User: A tyrosine, third in an unbroken run of four, sits in the binding site of a ParB/Srx family N-terminal domain-containing protein from Bacillaceae. That protein is the target, and the binder is a 72-residue minibinder.

Target: MKIEIDYSGWKFYDDIVREYGDYYYYDYGVNTVYVDDIIGLSYEGVLSQEKLDRLSKSIKENGYYFKRYQDLHLVLMPNGFYSVCSGGNHRPYLAKKLGIKKIKCAMEILIPKNILTEEQIKKCEDIDPVNTDHPYFRQLCEEYNLLPKQMRVNLNYTL

Starting binder: MLLYKKPVIIPYKDYTLKVYVMRLNRYGTHRVEVVFIDKKGKTRIRNFFLPKEDLDRLEEAVKKFAKKIGLN

What kind of evidence is there for how they bind?

Model: Every complex here is a computed model, and every binding outcome is a prediction drawn from it, with nothing measured.

User: The first trial is I45E, in the binder's fourth strand. What happens?

Model: Predicted affinity falls. The isoleucine rests against target Y13, and its backbone hydrogen-bonds to target D14. With glutamate, no reliable binding arrangement emerges, perhaps because a negative charge replaces a nonpolar contact close to an aspartate. The starting design remains the current lead.

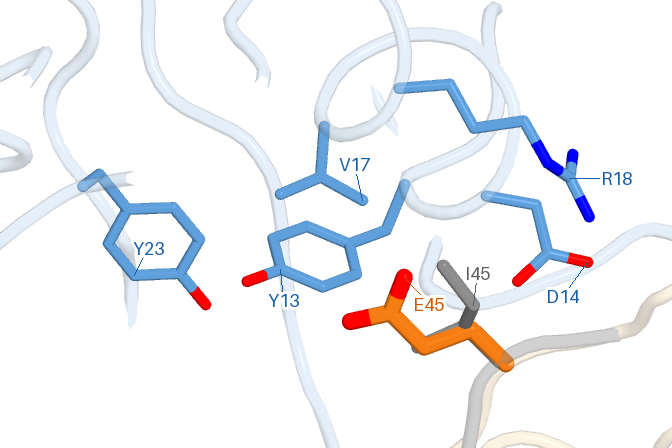
I45E laid onto the earlier pose near target Y13, D14, V17, R18 and Y23, with the old side chain gray, the new one orange and target residues blue. Throughout, dashed lines are the polar contacts of just the one model drawn; the text goes by what most predictions agree on, which may be fewer bonds.

User: What about M22F, in a binder loop?

Model: The predicted effect is positive, and this becomes the current lead. Both side chains lie against target Y25, that third tyrosine, but a flat aromatic ring may match it better than a flexible methionine. Elsewhere, binder I45 gains contact with target V17 and R18, while binder R23 and E33 give up some hydrogen bonds.

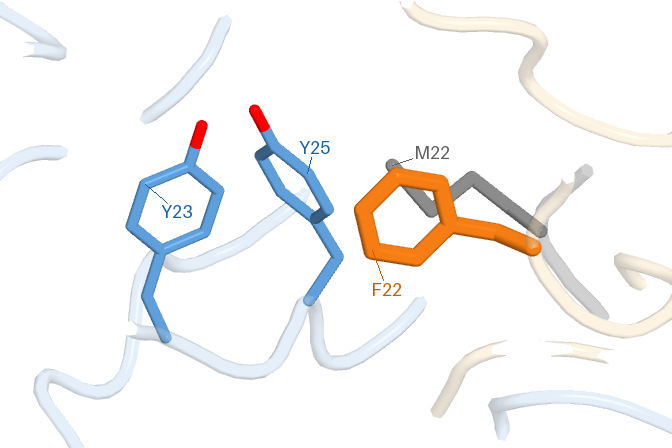
M22F beside target Y23 and Y25.

User: And R26I, further along that loop?

Model: It is a better predicted binder, so the current lead now carries M22F/R26I. The arginine forms salt bridges with target D27 and D133. Isoleucine loses these but still touches D27 and keeps the backbone hydrogen bond to it. Binder R23 now pairs with D27 and contacts target F137, while binder L3 meets target P129. That rearrangement may more than repay the lost charge.

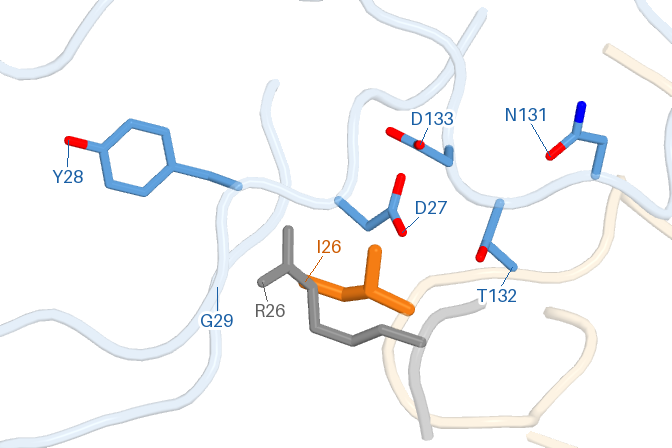
R26I among target D27, Y28, G29, T132 and D133.

User: How does R23W compare with the current lead?

Model: Predicted affinity falls, and the mutation is dropped. Binder R23 pairs with target D27 and leans on P129 and F137. Tryptophan cannot form that salt bridge and instead meets target V130 and T132. The binder shifts, and its M1 leaves target Y24, I127 and P129. The arginine probably helps hold the loop in place.

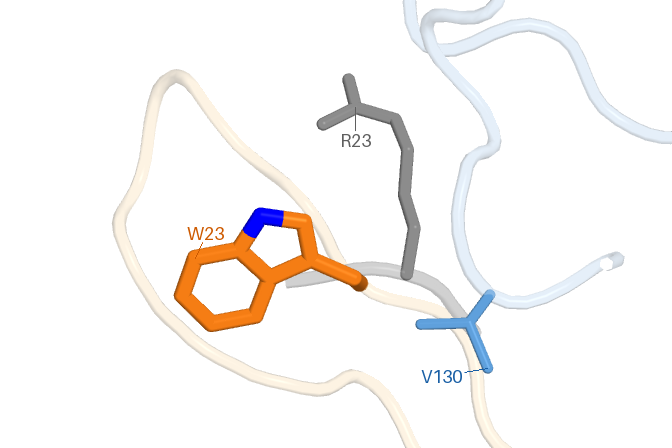
R23W near target V130, with the old binder laid onto the new pose.

User: What does F22Y do?

Model: Its predicted effect is negative, so phenylalanine stays. The ring still touches target Y25, but binder R23 loses target F137, and binder L24 loses its links to target P129 and V130. The added hydroxyl finds no hydrogen-bond partner on the target and may nudge the loop aside.

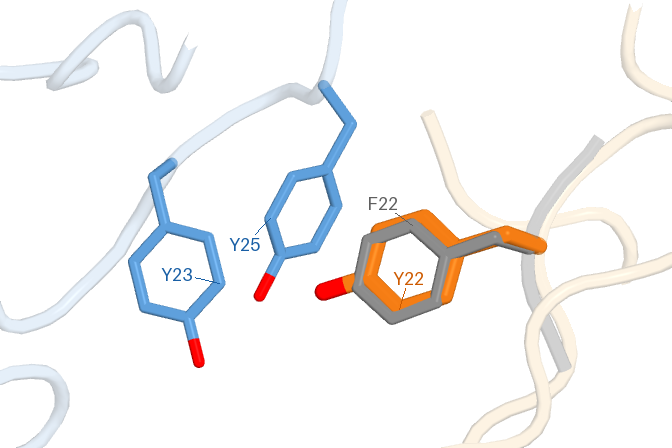
F22Y beside target Y23 and Y25.

User: What about R31T, in the binder's third strand?

Model: Predicted affinity falls sharply, and the current lead stands. Binder R31 lies along target Y25 and forms a salt bridge with target E108. Threonine gives no dependable model of the complex, plausibly because it has neither the reach nor the charge for those contacts.

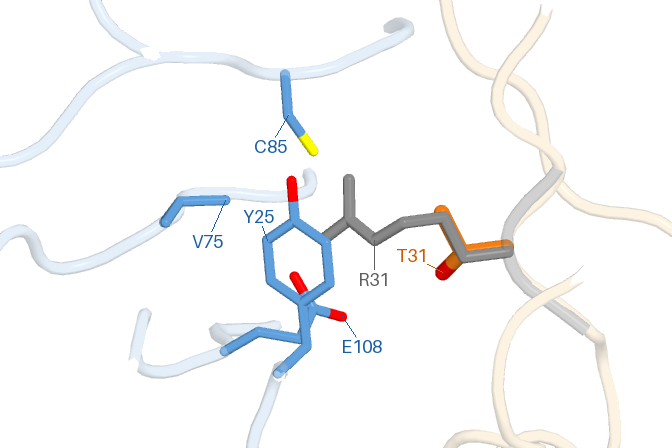
R31T laid onto the earlier pose near target Y25, V75, C85 and E108.

User: And T43V, in the fourth strand?

Model: This is a much poorer predicted binder and is set aside. Binder T43 hydrogen-bonds to target R18 through both backbone and side chain. Valine has nearly the same shape but a methyl in place of the hydroxyl, and its placement on the target is uncertain. That points to the hydroxyl as important.

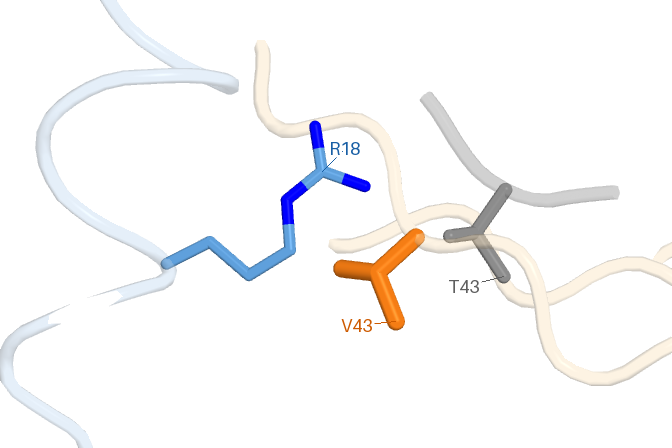
T43V beside target R18.

User: What happens with T43S?

Model: Predicted affinity is essentially unchanged, and the current lead keeps threonine. Serine preserves the hydrogen bonds to target R18, although binder T29 loses touch with target Y69. Threonine's methyl therefore seems dispensable as long as the hydroxyl remains.

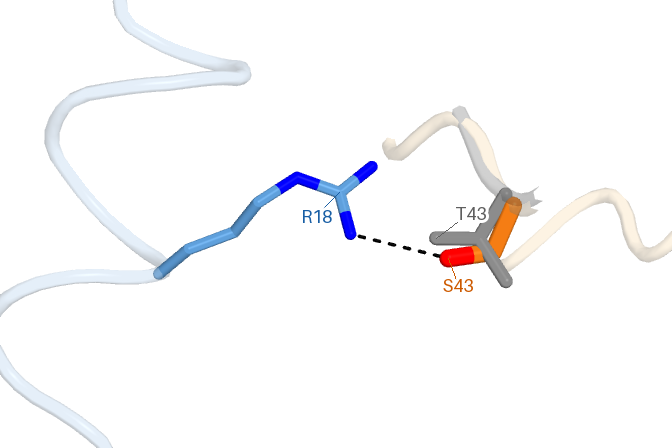
T43S beside target R18.

User: How about E33K, in the third strand?

Model: The predicted effect is strongly negative, so it is not kept. Binder E33 hydrogen-bonds to target Y23 and Y25, as suits a carboxylate facing tyrosine hydroxyls. Lysine reverses the charge and cannot accept those bonds, which may be why no credible complex emerges.

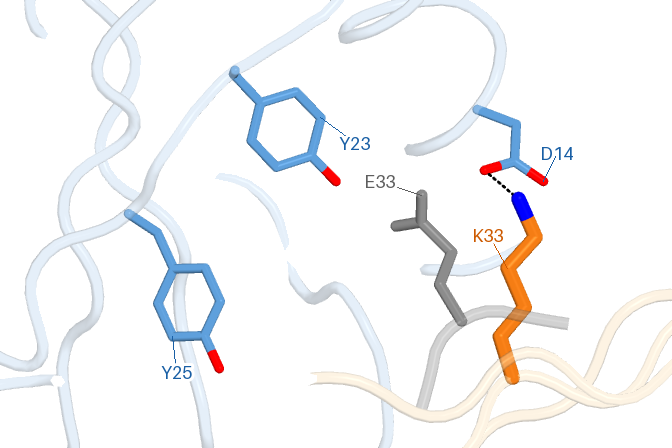
E33K near target D14, Y23 and Y25.

User: What does R31Q give?

Model: A far poorer predicted binder, with no trustworthy pose, so arginine stays. Glutamine is longer than threonine and can hydrogen-bond, but it cannot replace the salt bridge to target E108. Both results suggest that this position needs positive charge, arginine's long contact with target Y25, or the two together.

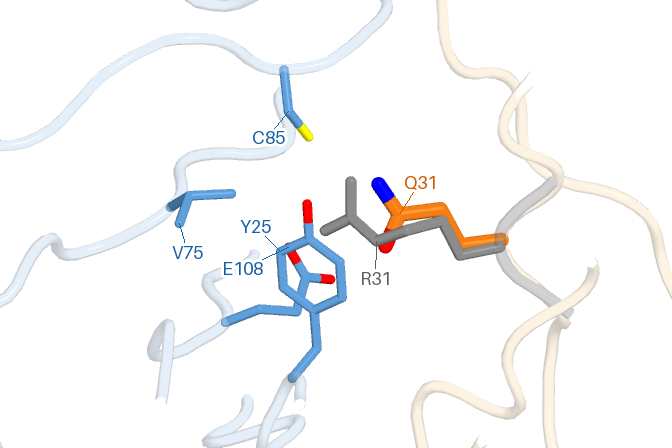
R31Q laid onto the earlier pose near target Y25, V75, C85 and E108.

User: And L3I, near the binder's N-terminus?

Model: Predicted affinity falls steeply, leaving the current lead in place. Leucine sits against target P129, whereas isoleucine touches V130 instead. The binder moves, and its M1 loses target Y24, I127 and P129. Since the two side chains are isomers, branching closer to the backbone probably spoils the fit.

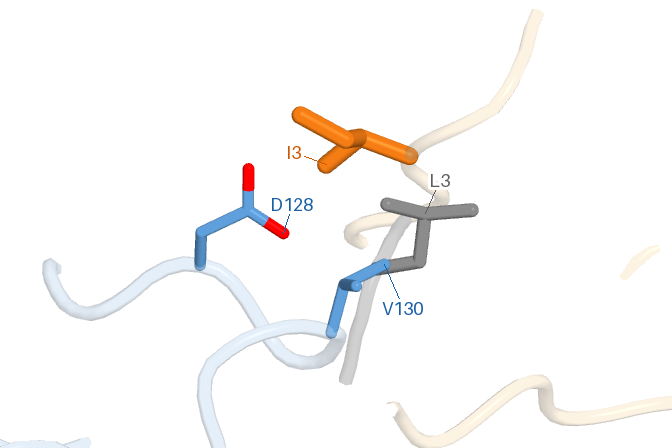
L3I near target D128 and V130, with the old binder laid onto the new pose.

User: What about Y27L, in the loop before the third strand?

Model: The predicted effect is negative and large, so tyrosine is retained. Binder Y27 nestles among target G29, Y69, H73 and A106 and hydrogen-bonds to the backbone of G29 and M107. Leucine reaches only target Q70, and the salt bridge from binder R23 to target D27 also disappears. Both ring and hydroxyl likely contribute, though this trial cannot separate them.

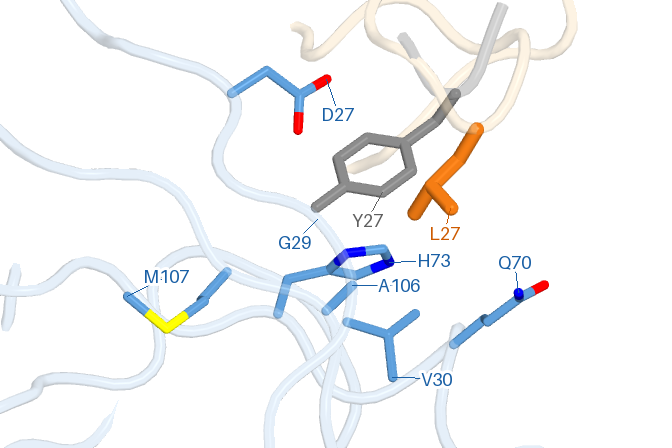
Y27L among target G29, Q70, H73, A106 and M107.

User: How does L3F fare?

Model: It is a poorer predicted binder and is not carried forward. Phenylalanine gives up leucine's contact with target P129 and only grazes V130. As with isoleucine, the pose changes and binder M1 loses its contacts, suggesting that this spot needs leucine's shape as well as its nonpolar character.

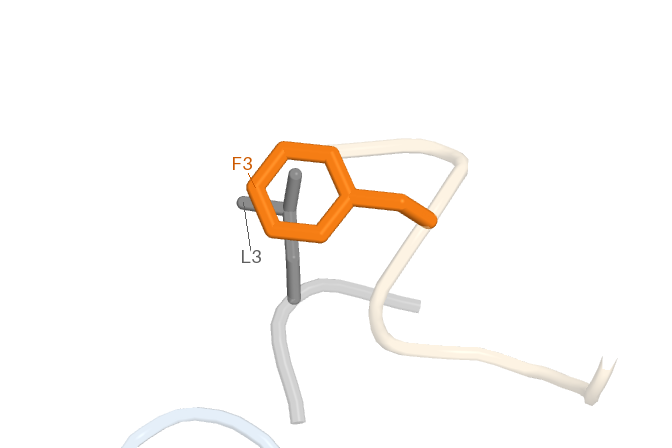
L3F, with the old binder laid onto the new pose and no target residue close enough to be drawn.

User: What about R44F, in the fourth strand?

Model: Predicted affinity falls a long way, and the current lead holds. Binder R44 only brushes target R18, yet phenylalanine leaves the complex without a reliable arrangement. The interface contacts do not explain so large a loss.

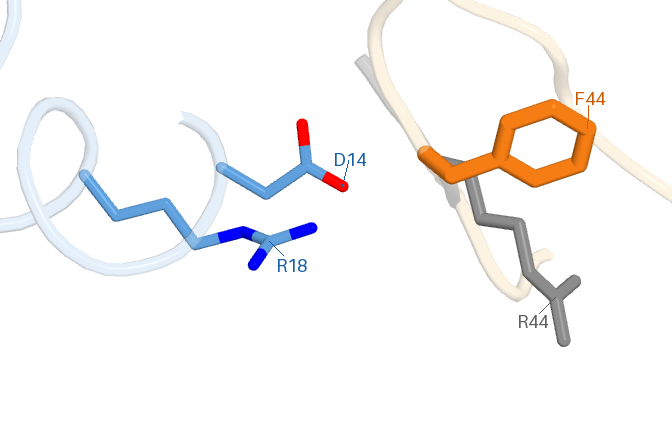
R44F near target D14 and R18.

User: And E33L?

Model: The predicted effect is heavily negative, and glutamate stays. Leucine offers nothing to replace the hydrogen bonds to target Y23 and Y25, and the binder cannot be placed with any certainty. Because leucine is neutral, lysine's positive charge is unlikely to be the whole explanation for the earlier loss here.

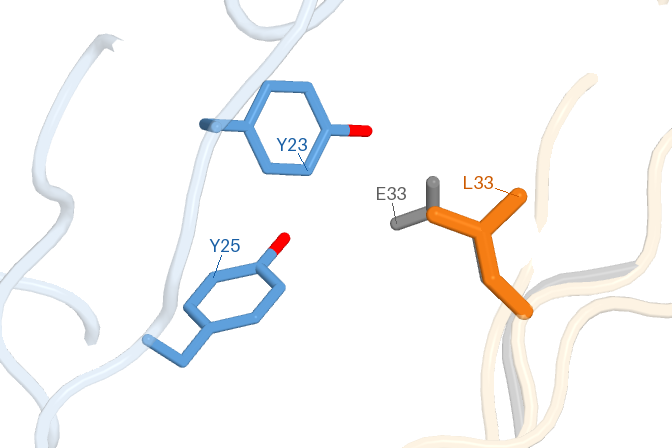
E33L laid onto the earlier pose near target Y23 and Y25.

User: What happens with F22M, which restores the starting residue while keeping R26I?

Model: Predicted affinity falls markedly, so phenylalanine remains. Methionine leaves target Y25 for T132, the binder shifts, and its R23 loses the salt bridge to target D27. Methionine does touch Y25 in the starting design, so the arrangement that comes with R26I may depend on having the ring at position 22.

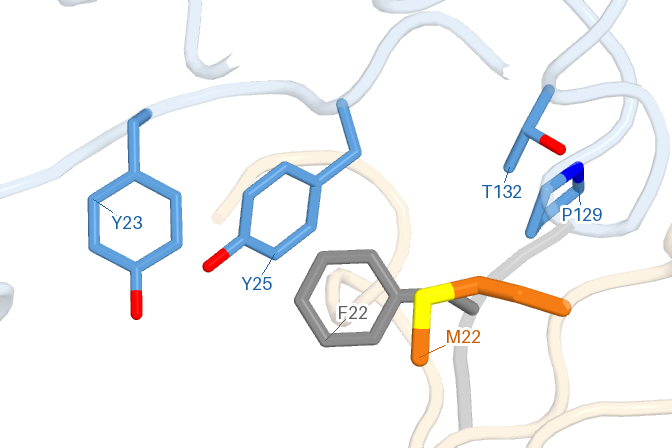
F22M near target Y23, Y25, P129 and T132.

User: What does E33D do?

Model: It makes a much poorer predicted binder, with no convincing pose, and is discarded. Aspartate keeps the charge but is one carbon shorter, probably too short to bridge target Y23 and Y25. Together with lysine and leucine, it suggests that the position needs a hydrogen-bond acceptor at glutamate's reach.

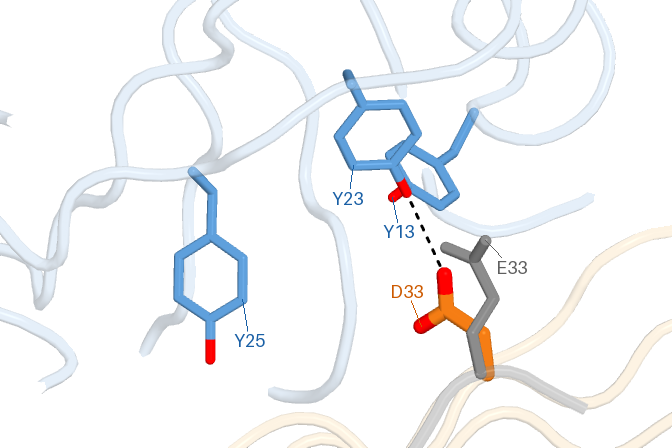
E33D near target Y13, Y23 and Y25.

User: And T43I?

Model: The predicted effect is strongly negative, and the current lead is unchanged. Isoleucine loses threonine's hydrogen bonds to target R18 and hardly contacts it. Binder L24, N25 and T29 also lose contacts. With serine tolerated and both valine and isoleucine costly, a small hydroxyl-bearing side chain appears to be what matters.

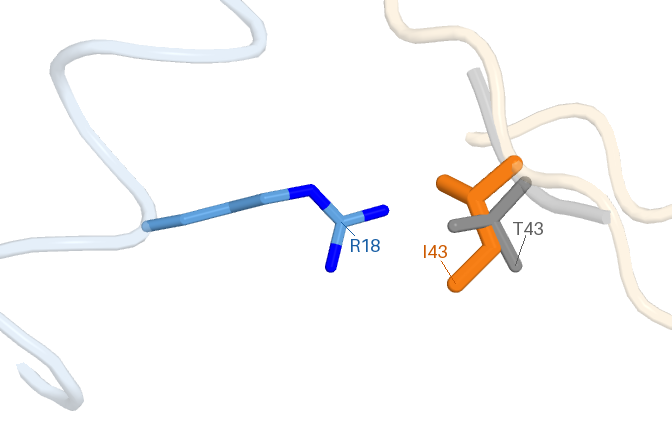
T43I beside target R18.

User: Which design is best overall?

Model: The one carrying M22F/R26I, a far better predicted binder than the start, with a confidently modelled interface.

Final binder: MLLYKKPVIIPYKDYTLKVYVFRLNIYGTHRVEVVFIDKKGKTRIRNFFLPKEDLDRLEEAVKKFAKKIGLN

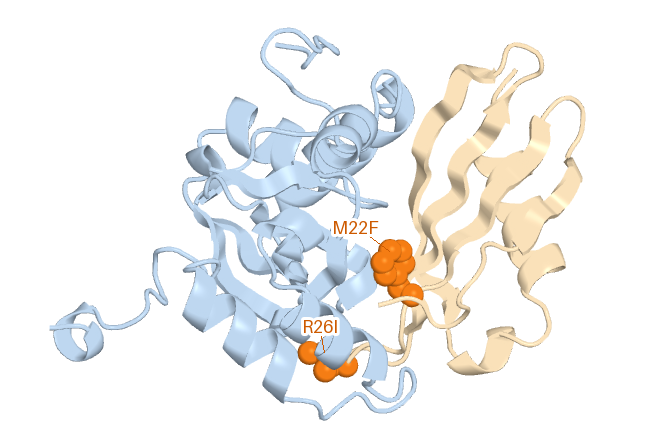
The whole final complex, with the target pale blue, the binder pale orange and the side chains that differ from the start as orange spheres.

User: So what does this target want from a binder?

Model: The predictions favor a close fit around target Y25. Phenylalanine at binder position 22 rests against it, arginine at 31 lies along it and pairs with target E108, and glutamate at 33 hydrogen-bonds to it and to target Y23. Nearby, they favor tyrosine at 27 to reach the target backbone at G29 and M107, arginine at 23 to pair with target D27, and isoleucine over arginine at 26. Leucine at 3 suits target P129. In the binder's fourth strand, threonine or serine at 43 suits target R18, and isoleucine at 45 covers target V17 and R18.

They disfavor neutral replacements at 31, a shorter, nonpolar or positive side chain at 33, nonpolar residues at 43 and glutamate at 45. They also count against tryptophan at 23, leucine at 27 and, for unclear reasons, phenylalanine at 44. Even conservative swaps such as L3I, F22Y and E33D lower predicted affinity, so shape and reach appear to matter here as much as chemical class.